Changing a minibinder against a HEPN domain-containing protein

The target is a HEPN domain-containing protein from the Bacteroidota/Chlorobiota group.

Target sequence: MNEQTRMDYIKYRFEKAYESLNDAKLLAQNKRWNSCVNRLYYAAFYSVIALLLTDNYDGLTHDGTRSQFNLKYIKDGKIDKEFGKLYSKLFDWRQKGDYGDLFDFTEEQVSPLINPTEKLLIEIQKRIIISTEE

Starting binder sequence: SPTELETYRKLLLIMLALQQANRSVRRLRRKGKPNVSEAELAESRRLIEKATAAYEAAAASPGNSEFKQSALAFQRRVLRLVKRRFEALQ

The predicted pose of the binder on its target:
């Protein structure tokens, strides 16, 4: 993949990440907590996909993305382990929220995840800025 | 909100421009000063100017949220580092 094409994909994925985060905040305003969790997860997911594109990783499975993010960025301490815990929680809760008739997330559970997810996106942007892969 | 999304978009533009400028200057540093052409210097200069303009536009825009200030502080730090490294090549 040439450099311009990779940059276009990084841009596209991060645009989706920010759109998802903005949607999550709107859903929270309307007390739609299961849907909010879903959008928080996708905000994190799209941002991690964008980051992994700087490593020439293009595996797109949810499990593969989580595994590579943990291996390349969390395990080595490049990104704080608390963000790894946040990603894993969003990963698990997105699946629970998809079965909303079995699980009803509360404001107390979901609202505290919004600002940490925004911070995760900023930390990922920092890693993209200083990435050196060619 | 529309205002927050516009802030995110501006921060993203800085991210992309800084990544390009940083990689461009790092490539020249690996080559070493005697091996760097004037055309290569001009390209890195252009990318640095693009990143500087994107940063300044975002810094001048309305809104002073904590996350915006934190992101801009990091981006400013990297921009200054890239500029310093570029000047060492001239």

Nothing here is measured in a lab: the structures and the effect of each change are all computer predictions.

The first mutant changes the binder's Phe67 to Leu and is predicted to hold the target far less firmly. In the starting design, this ring on helix 3 rests against the target's Glu118 and Ile122. With Leu, the binder has no reliable pose. Leu is also hydrophobic, so the size or flat shape of the ring probably matters. The starting design remains the current lead.

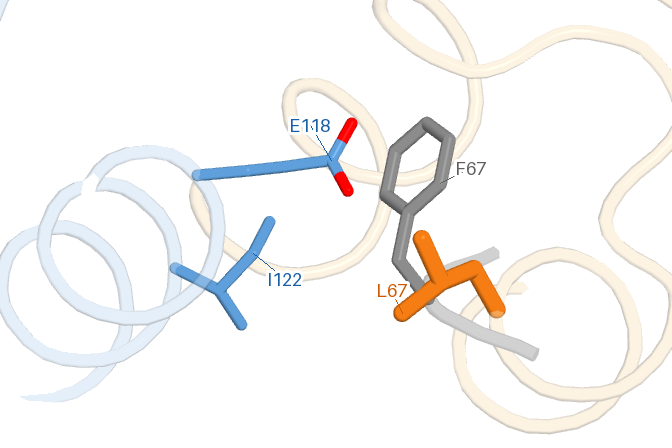
Phe67 to Leu, laid onto the earlier design's pose near the target's Glu118 and Ile122, with the old side chain gray, the new one orange and target residues blue. These views use one predicted model apiece and draw its polar contacts as dashes; the description keeps to bonds found in a majority of the models.

Changing Leu18 to Tyr and Gln19 to Asn together, on binder helix 1, leaves predicted affinity about the same. Tyr18 keeps Leu's contact with the target's Ile129 and adds a hydrogen bond to Glu133. The shorter Asn19 still touches the target's Met7, but loses Ile128, Ile129 and the hydrogen bond to Ser131. Gains and losses may cancel, and neither change is kept.

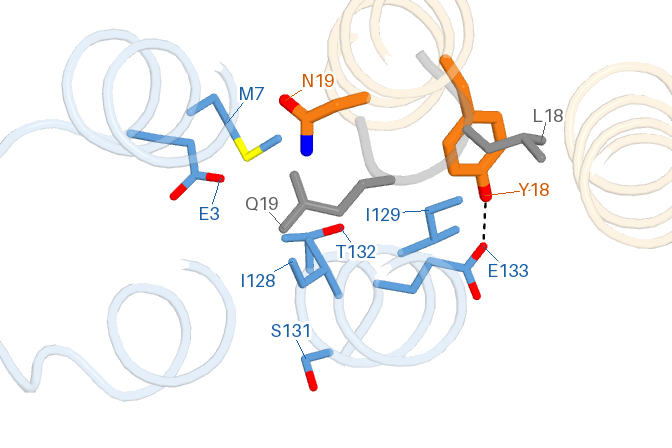
Leu18 to Tyr and Gln19 to Asn, with target residues including Met7, Ile129, Ser131 and Glu133.

With Leu5 to Pro and Tyr8 to Asn, interaction with the target is predicted to be disfavoured. Near the start of binder helix 1, Leu5 lies against the target's Tyr18 and Glu19, while Tyr8 touches Tyr18 and Leu21 and hydrogen-bonds to Lys25 and Glu118. Pro5 makes no lasting contact, and Asn8 keeps only the target's Tyr18. The binder's Glu4 also loses its salt bridge to the target's Lys25. Either change could be responsible, and both are dropped.

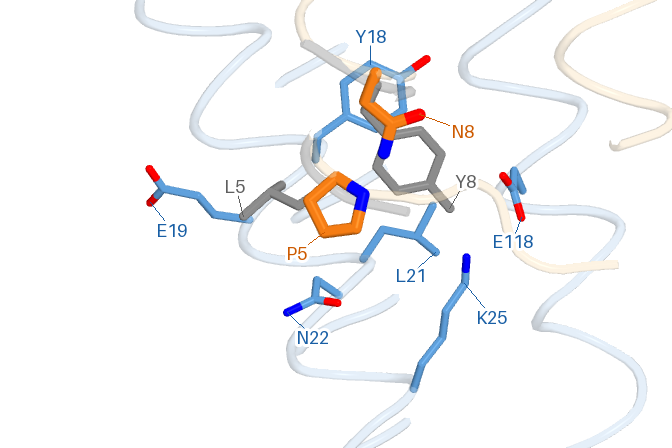
Leu5 to Pro and Tyr8 to Asn, with the target's Tyr18, Glu19, Leu21, Lys25 and Glu118.

The Lys50 to Glu mutant is expected to bind about as well as the current lead. Neither side chain at this position on binder helix 2 engages the target, which probably explains why reversing the charge matters little. A salt bridge from the binder's Arg30 to the target's Glu134 disappears at no evident cost. Lys50 stays.

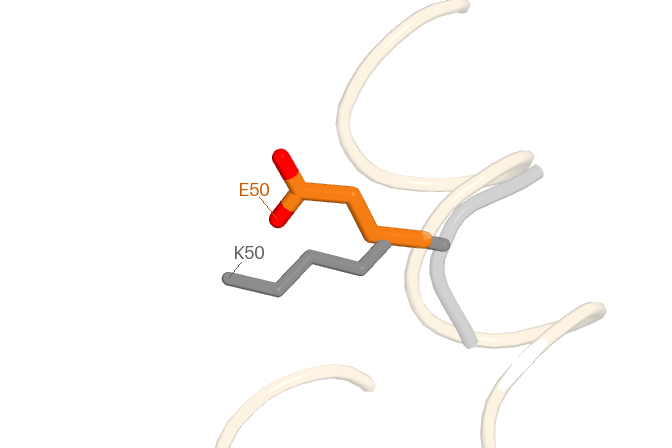
Lys50 to Glu, with no target residue close enough to draw.

With Arg23 to Met and Phe74 to Pro, the binder's predicted hold is far weaker. Arg23, on helix 1, forms a salt bridge with the target's Glu3 and a hydrogen bond to the backbone of Glu133; uncharged Met only leans on Thr132. Phe74, on helix 3, covers the target's Lys126 and Ile129, whereas Pro reaches only Lys126. Proline also lacks the backbone NH that a helix needs and may distort helix 3. The two effects cannot be separated, and the pair is set aside.

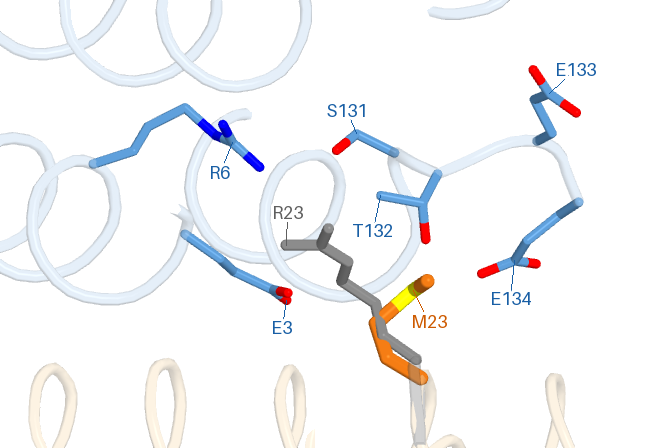
Arg23 to Met, with target residues including Glu3, Arg6, Thr132 and Glu133.

Changing Tyr8 to Phe lowers predicted affinity sharply and is not kept. Chemically, the binder loses just one hydroxyl group. The ring still meets the target's Tyr18, but the hydrogen bonds to Lys25 and Glu118 are gone, as is the contact with Leu21. This suggests that a ring alone is insufficient and that the polar tip helps anchor this end of the helix.

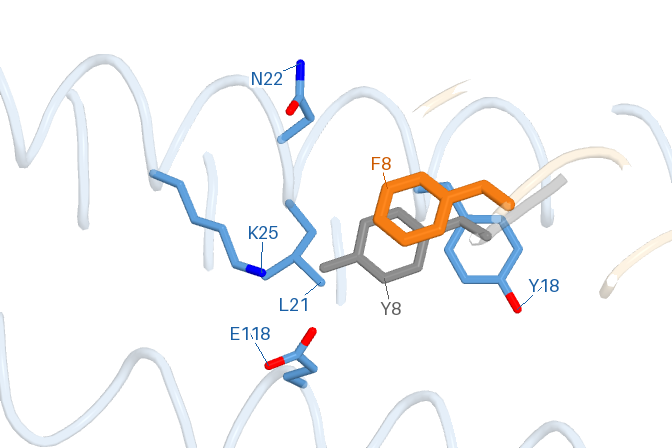
Tyr8 to Phe, with the target's Tyr18, Leu21, Asn22, Lys25 and Glu118.

With Tyr8 to Asn on its own, interaction is predicted to be strongly disfavoured, and the binder has no dependable placement. Asn can form hydrogen bonds, but is probably too short to reach the target's Lys25 and Glu118. The contacts do not explain why it fares less badly alongside Pro5. Tyr8 stays.

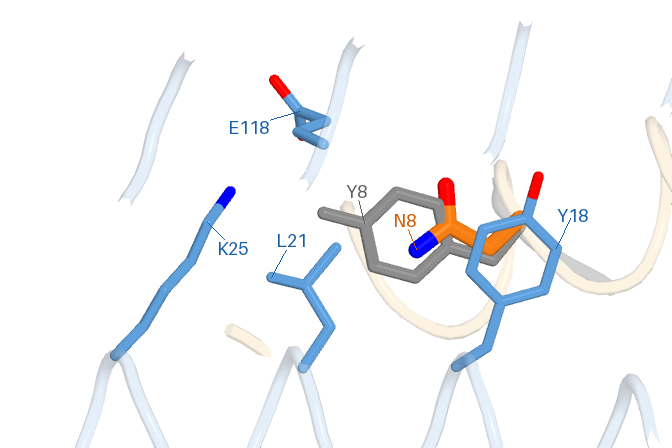
Tyr8 to Asn, laid onto the earlier design's pose, with the target's Tyr18, Leu21, Lys25 and Glu118.

The Leu18 to Ile mutant is predicted to bind far worse. The binder's Leu18 sits against the target's Ile129, which the new side chain only grazes. The two isomers differ in that Ile branches right beside the backbone, so its bulk may fall short of this partner. Tyr, which like Leu branches farther out, keeps that contact in the earlier double mutant. Leu18 stays.

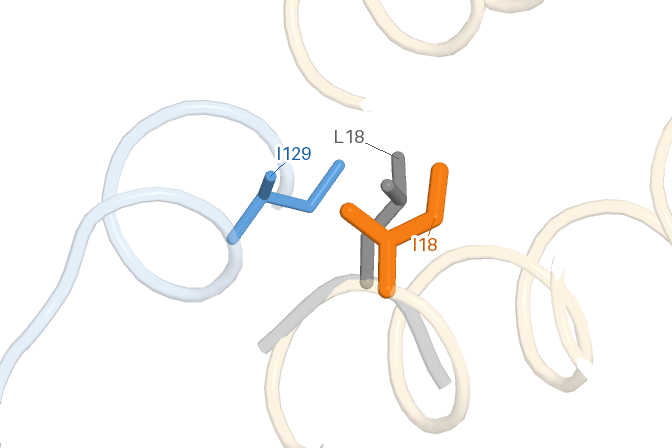
Leu18 to Ile, with the target's Ile129.

With Leu12 to Ile, the binder is predicted to hold the target more firmly. Leu12, on helix 1, touches the target's Phe14 and Glu15; Ile keeps both and adds Lys11 and Tyr18. Nearby, the binder's Met15 gains the target's Phe14, and the backbone of binder Leu11 hydrogen-bonds to the target's Gln125, although binder Gln19 loses some packing. Branching near the backbone seems to suit this patch, so the value of a Leu to Ile swap depends on its surroundings. This mutant becomes the current lead.

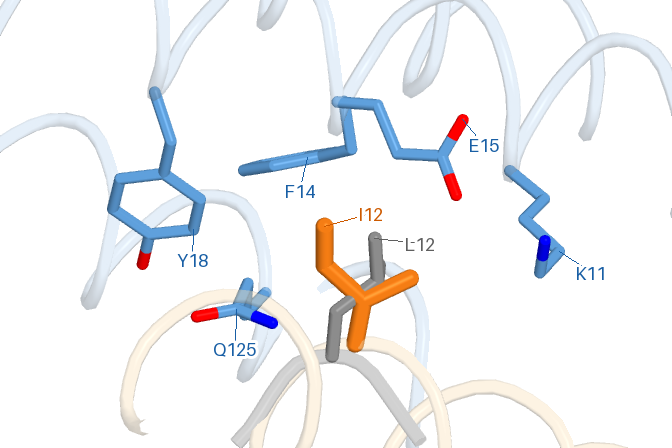
Leu12 to Ile, with the target's Lys11, Phe14, Glu15, Tyr18 and Gln125.

Phe67 to Leu, now made alongside Ile12, causes a large drop in predicted affinity. In the current lead, the ring touches the target's Tyr18 as well as Glu118 and Ile122. Leu again leaves the pose uncertain, so the added packing at binder position 12 does not appear to compensate. Phe67 stays.

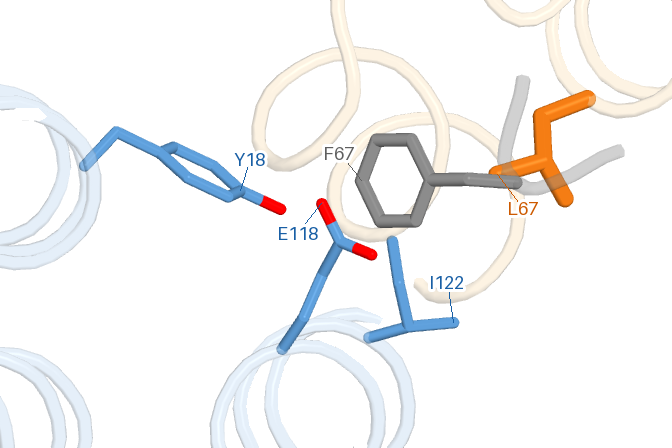
Phe67 to Leu, laid onto the earlier design's pose, with the target's Tyr18, Glu118 and Ile122.

With Ala88 to Glu, the interaction is expected to be essentially unaffected. This position near the end of binder helix 3 has no persistent target contact before or after. The binder's Phe67 loses touch with the target's Tyr18, suggesting that this particular contact is dispensable. The current lead is unchanged.

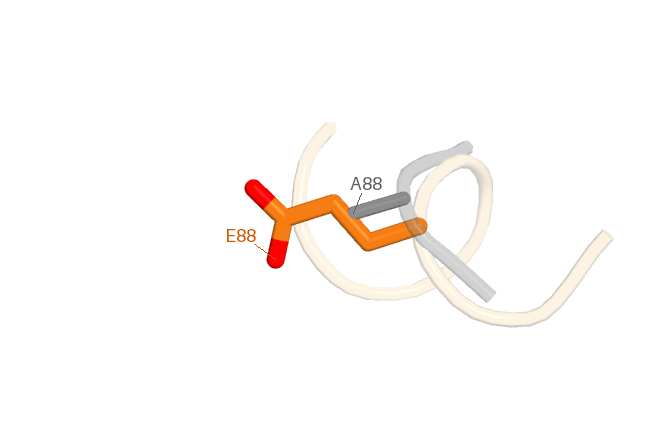
Ala88 to Glu, with no target residue near enough to show.

The Tyr8 to Arg mutant is predicted to bind far worse, and no trustworthy pose emerges. In the current lead, the binder's Tyr8 still lies on the target's Tyr18 and bonds to Lys25 and Glu118. Arg is long and could pair with Glu118, but it would bring positive charge near Lys25 and has no aromatic ring. A neutral hydroxyl, able to both donate and accept hydrogen bonds, plausibly suits these oppositely charged partners better. Tyr8 is retained.

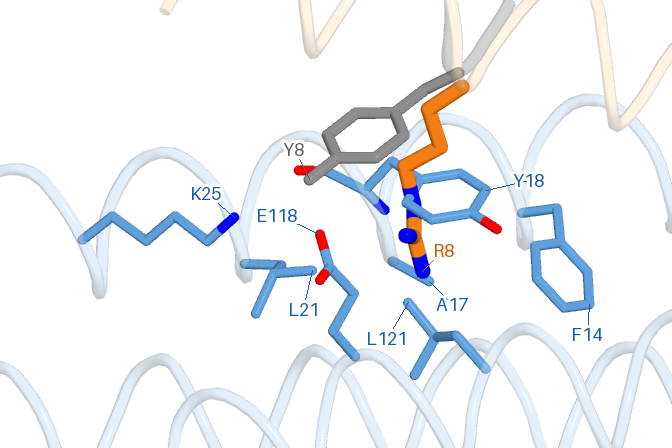
Tyr8 to Arg, laid onto the earlier design's pose, with target residues including Tyr18, Leu21, Lys25 and Glu118.

With Leu16 to Phe and Arg27 to Tyr, both on helix 1, the binder's modelled grip is far looser. Leu16 nestles against the target's Ile10 and Lys11, while the bulkier Phe touches Met7 instead. Arg27 has a salt bridge to the target's Glu133 in the current lead, and Tyr finds no stable partner. The binder's Gln19 and Arg23 also lose hydrogen bonds to the target's Ser131. Poor fit, lost charge or both may be at work, and neither change is carried forward.

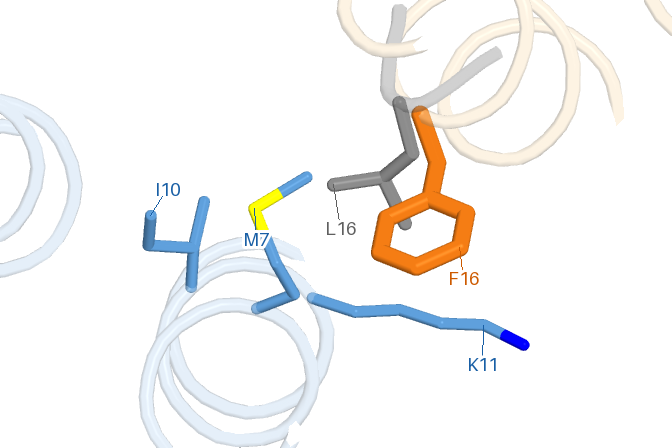
Leu16 to Phe, with the target's Met7, Ile10 and Lys11.

Changing Gln19 to Arg and Ser70 to Glu together raises predicted affinity. The binder's Gln19 hydrogen-bonds to the target's Ser131. The longer Arg instead forms a salt bridge with Glu3, touches Thr54 and hydrogen-bonds to the backbone of Ile128. On binder helix 3, Ser70 has no regular partner, but Glu forms a salt bridge with the target's Lys126. Each new side chain also lies near a like charge on the target, Arg19 near Arg6 and Glu70 near Glu123. The new pairings seem to outweigh those repulsions, though neither change can be credited alone. Both enter the current lead.

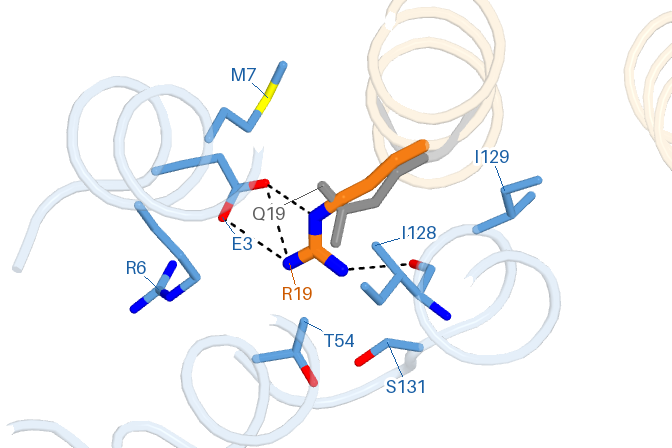
Gln19 to Arg, with target residues including Glu3, Arg6, Thr54, Ile128 and Ser131.

With Phe67 to Leu in this background, interaction is predicted to be heavily disfavoured. The binder's ring now rests on the target's Asn115, Glu118 and Lys119, and Leu once more leaves no convincing pose. The ring's neighbours vary between leads, with only Glu118 constant, so its broad surface may matter more than an exact set of partners. Phe67 is kept.

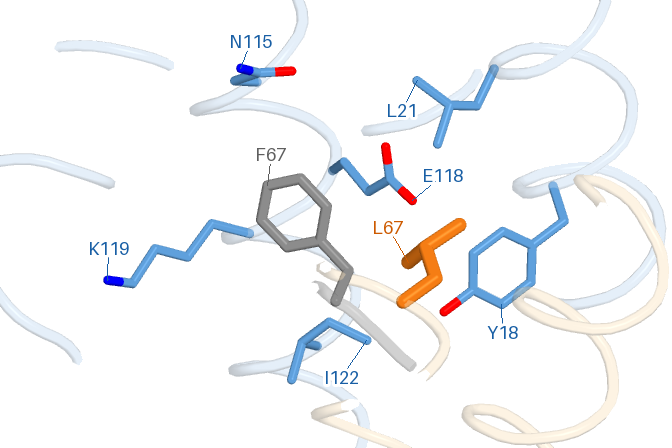
Phe67 to Leu, laid onto the earlier design's pose, with target residues including Asn115, Glu118, Lys119 and Ile122.

The Glu87 to Lys mutant is expected to bind about as well as the current lead. Neither side chain, near the end of binder helix 3, keeps contact with the target, so the reversed charge probably has little to act on. The change is not adopted.

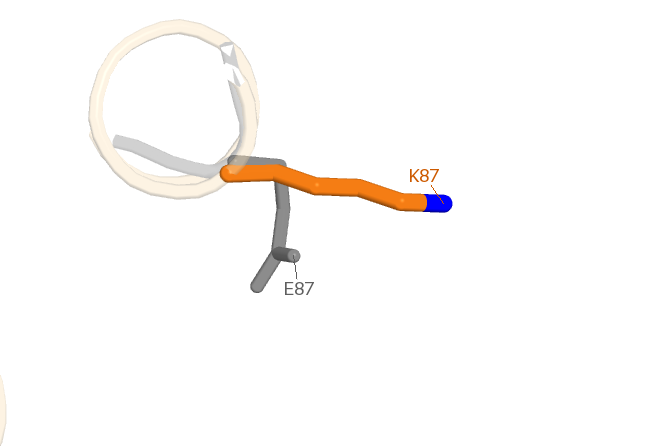
Glu87 to Lys, with no target residue close enough to be drawn.

The best design overall carries Leu12 to Ile, Gln19 to Arg and Ser70 to Glu. It is predicted to bind far better than the starting design, and its interface is modelled with confidence.

Final binder sequence: SPTELETYRKLILIMLALRQANRSVRRLRRKGKPNVSEAELAESRRLIEKATAAYEAAAASPGNSEFKQEALAFQRRVLRLVKRRFEALQ

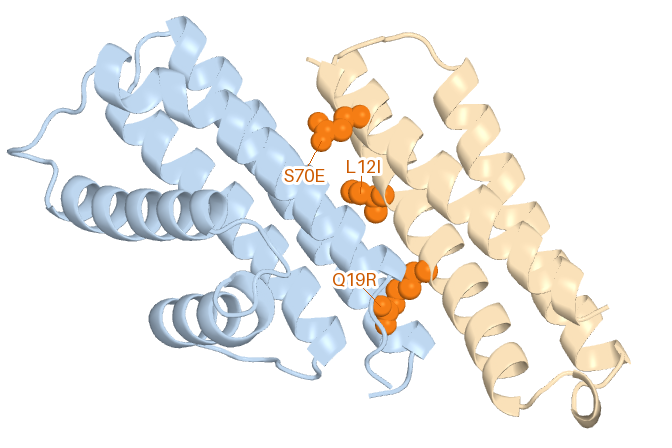
The whole final complex, with the target pale blue, the binder pale orange and the side chains that differ from the start as orange spheres.

Against this target, the predictions favour an interface carried by binder helices 1 and 3, with closely specified side chains at four positions. Position 8 wants Tyr, with its ring on the target's Tyr18 and its hydroxyl at Lys25 and Glu118. Position 12 prefers Ile across the target's Lys11, Phe14, Glu15 and Tyr18. Position 18 needs a side chain that reaches the target's Ile129, as Leu does, and position 67 wants Phe beside the target's Glu118. The predictions also favour Arg19 and Glu70 as a pair, facing the target's Glu3 and Lys126.

The clearest things to avoid are Phe, Asn or Arg at binder position 8, Ile at 18 and Leu at 67. Pro5, Met23 with Pro74, and Phe16 with Tyr27 also fare poorly, but appear only in double mutants, so the evidence against each is weaker. The charge changes tried at binder positions 50, 87 and 88, away from the interface, make little predicted difference.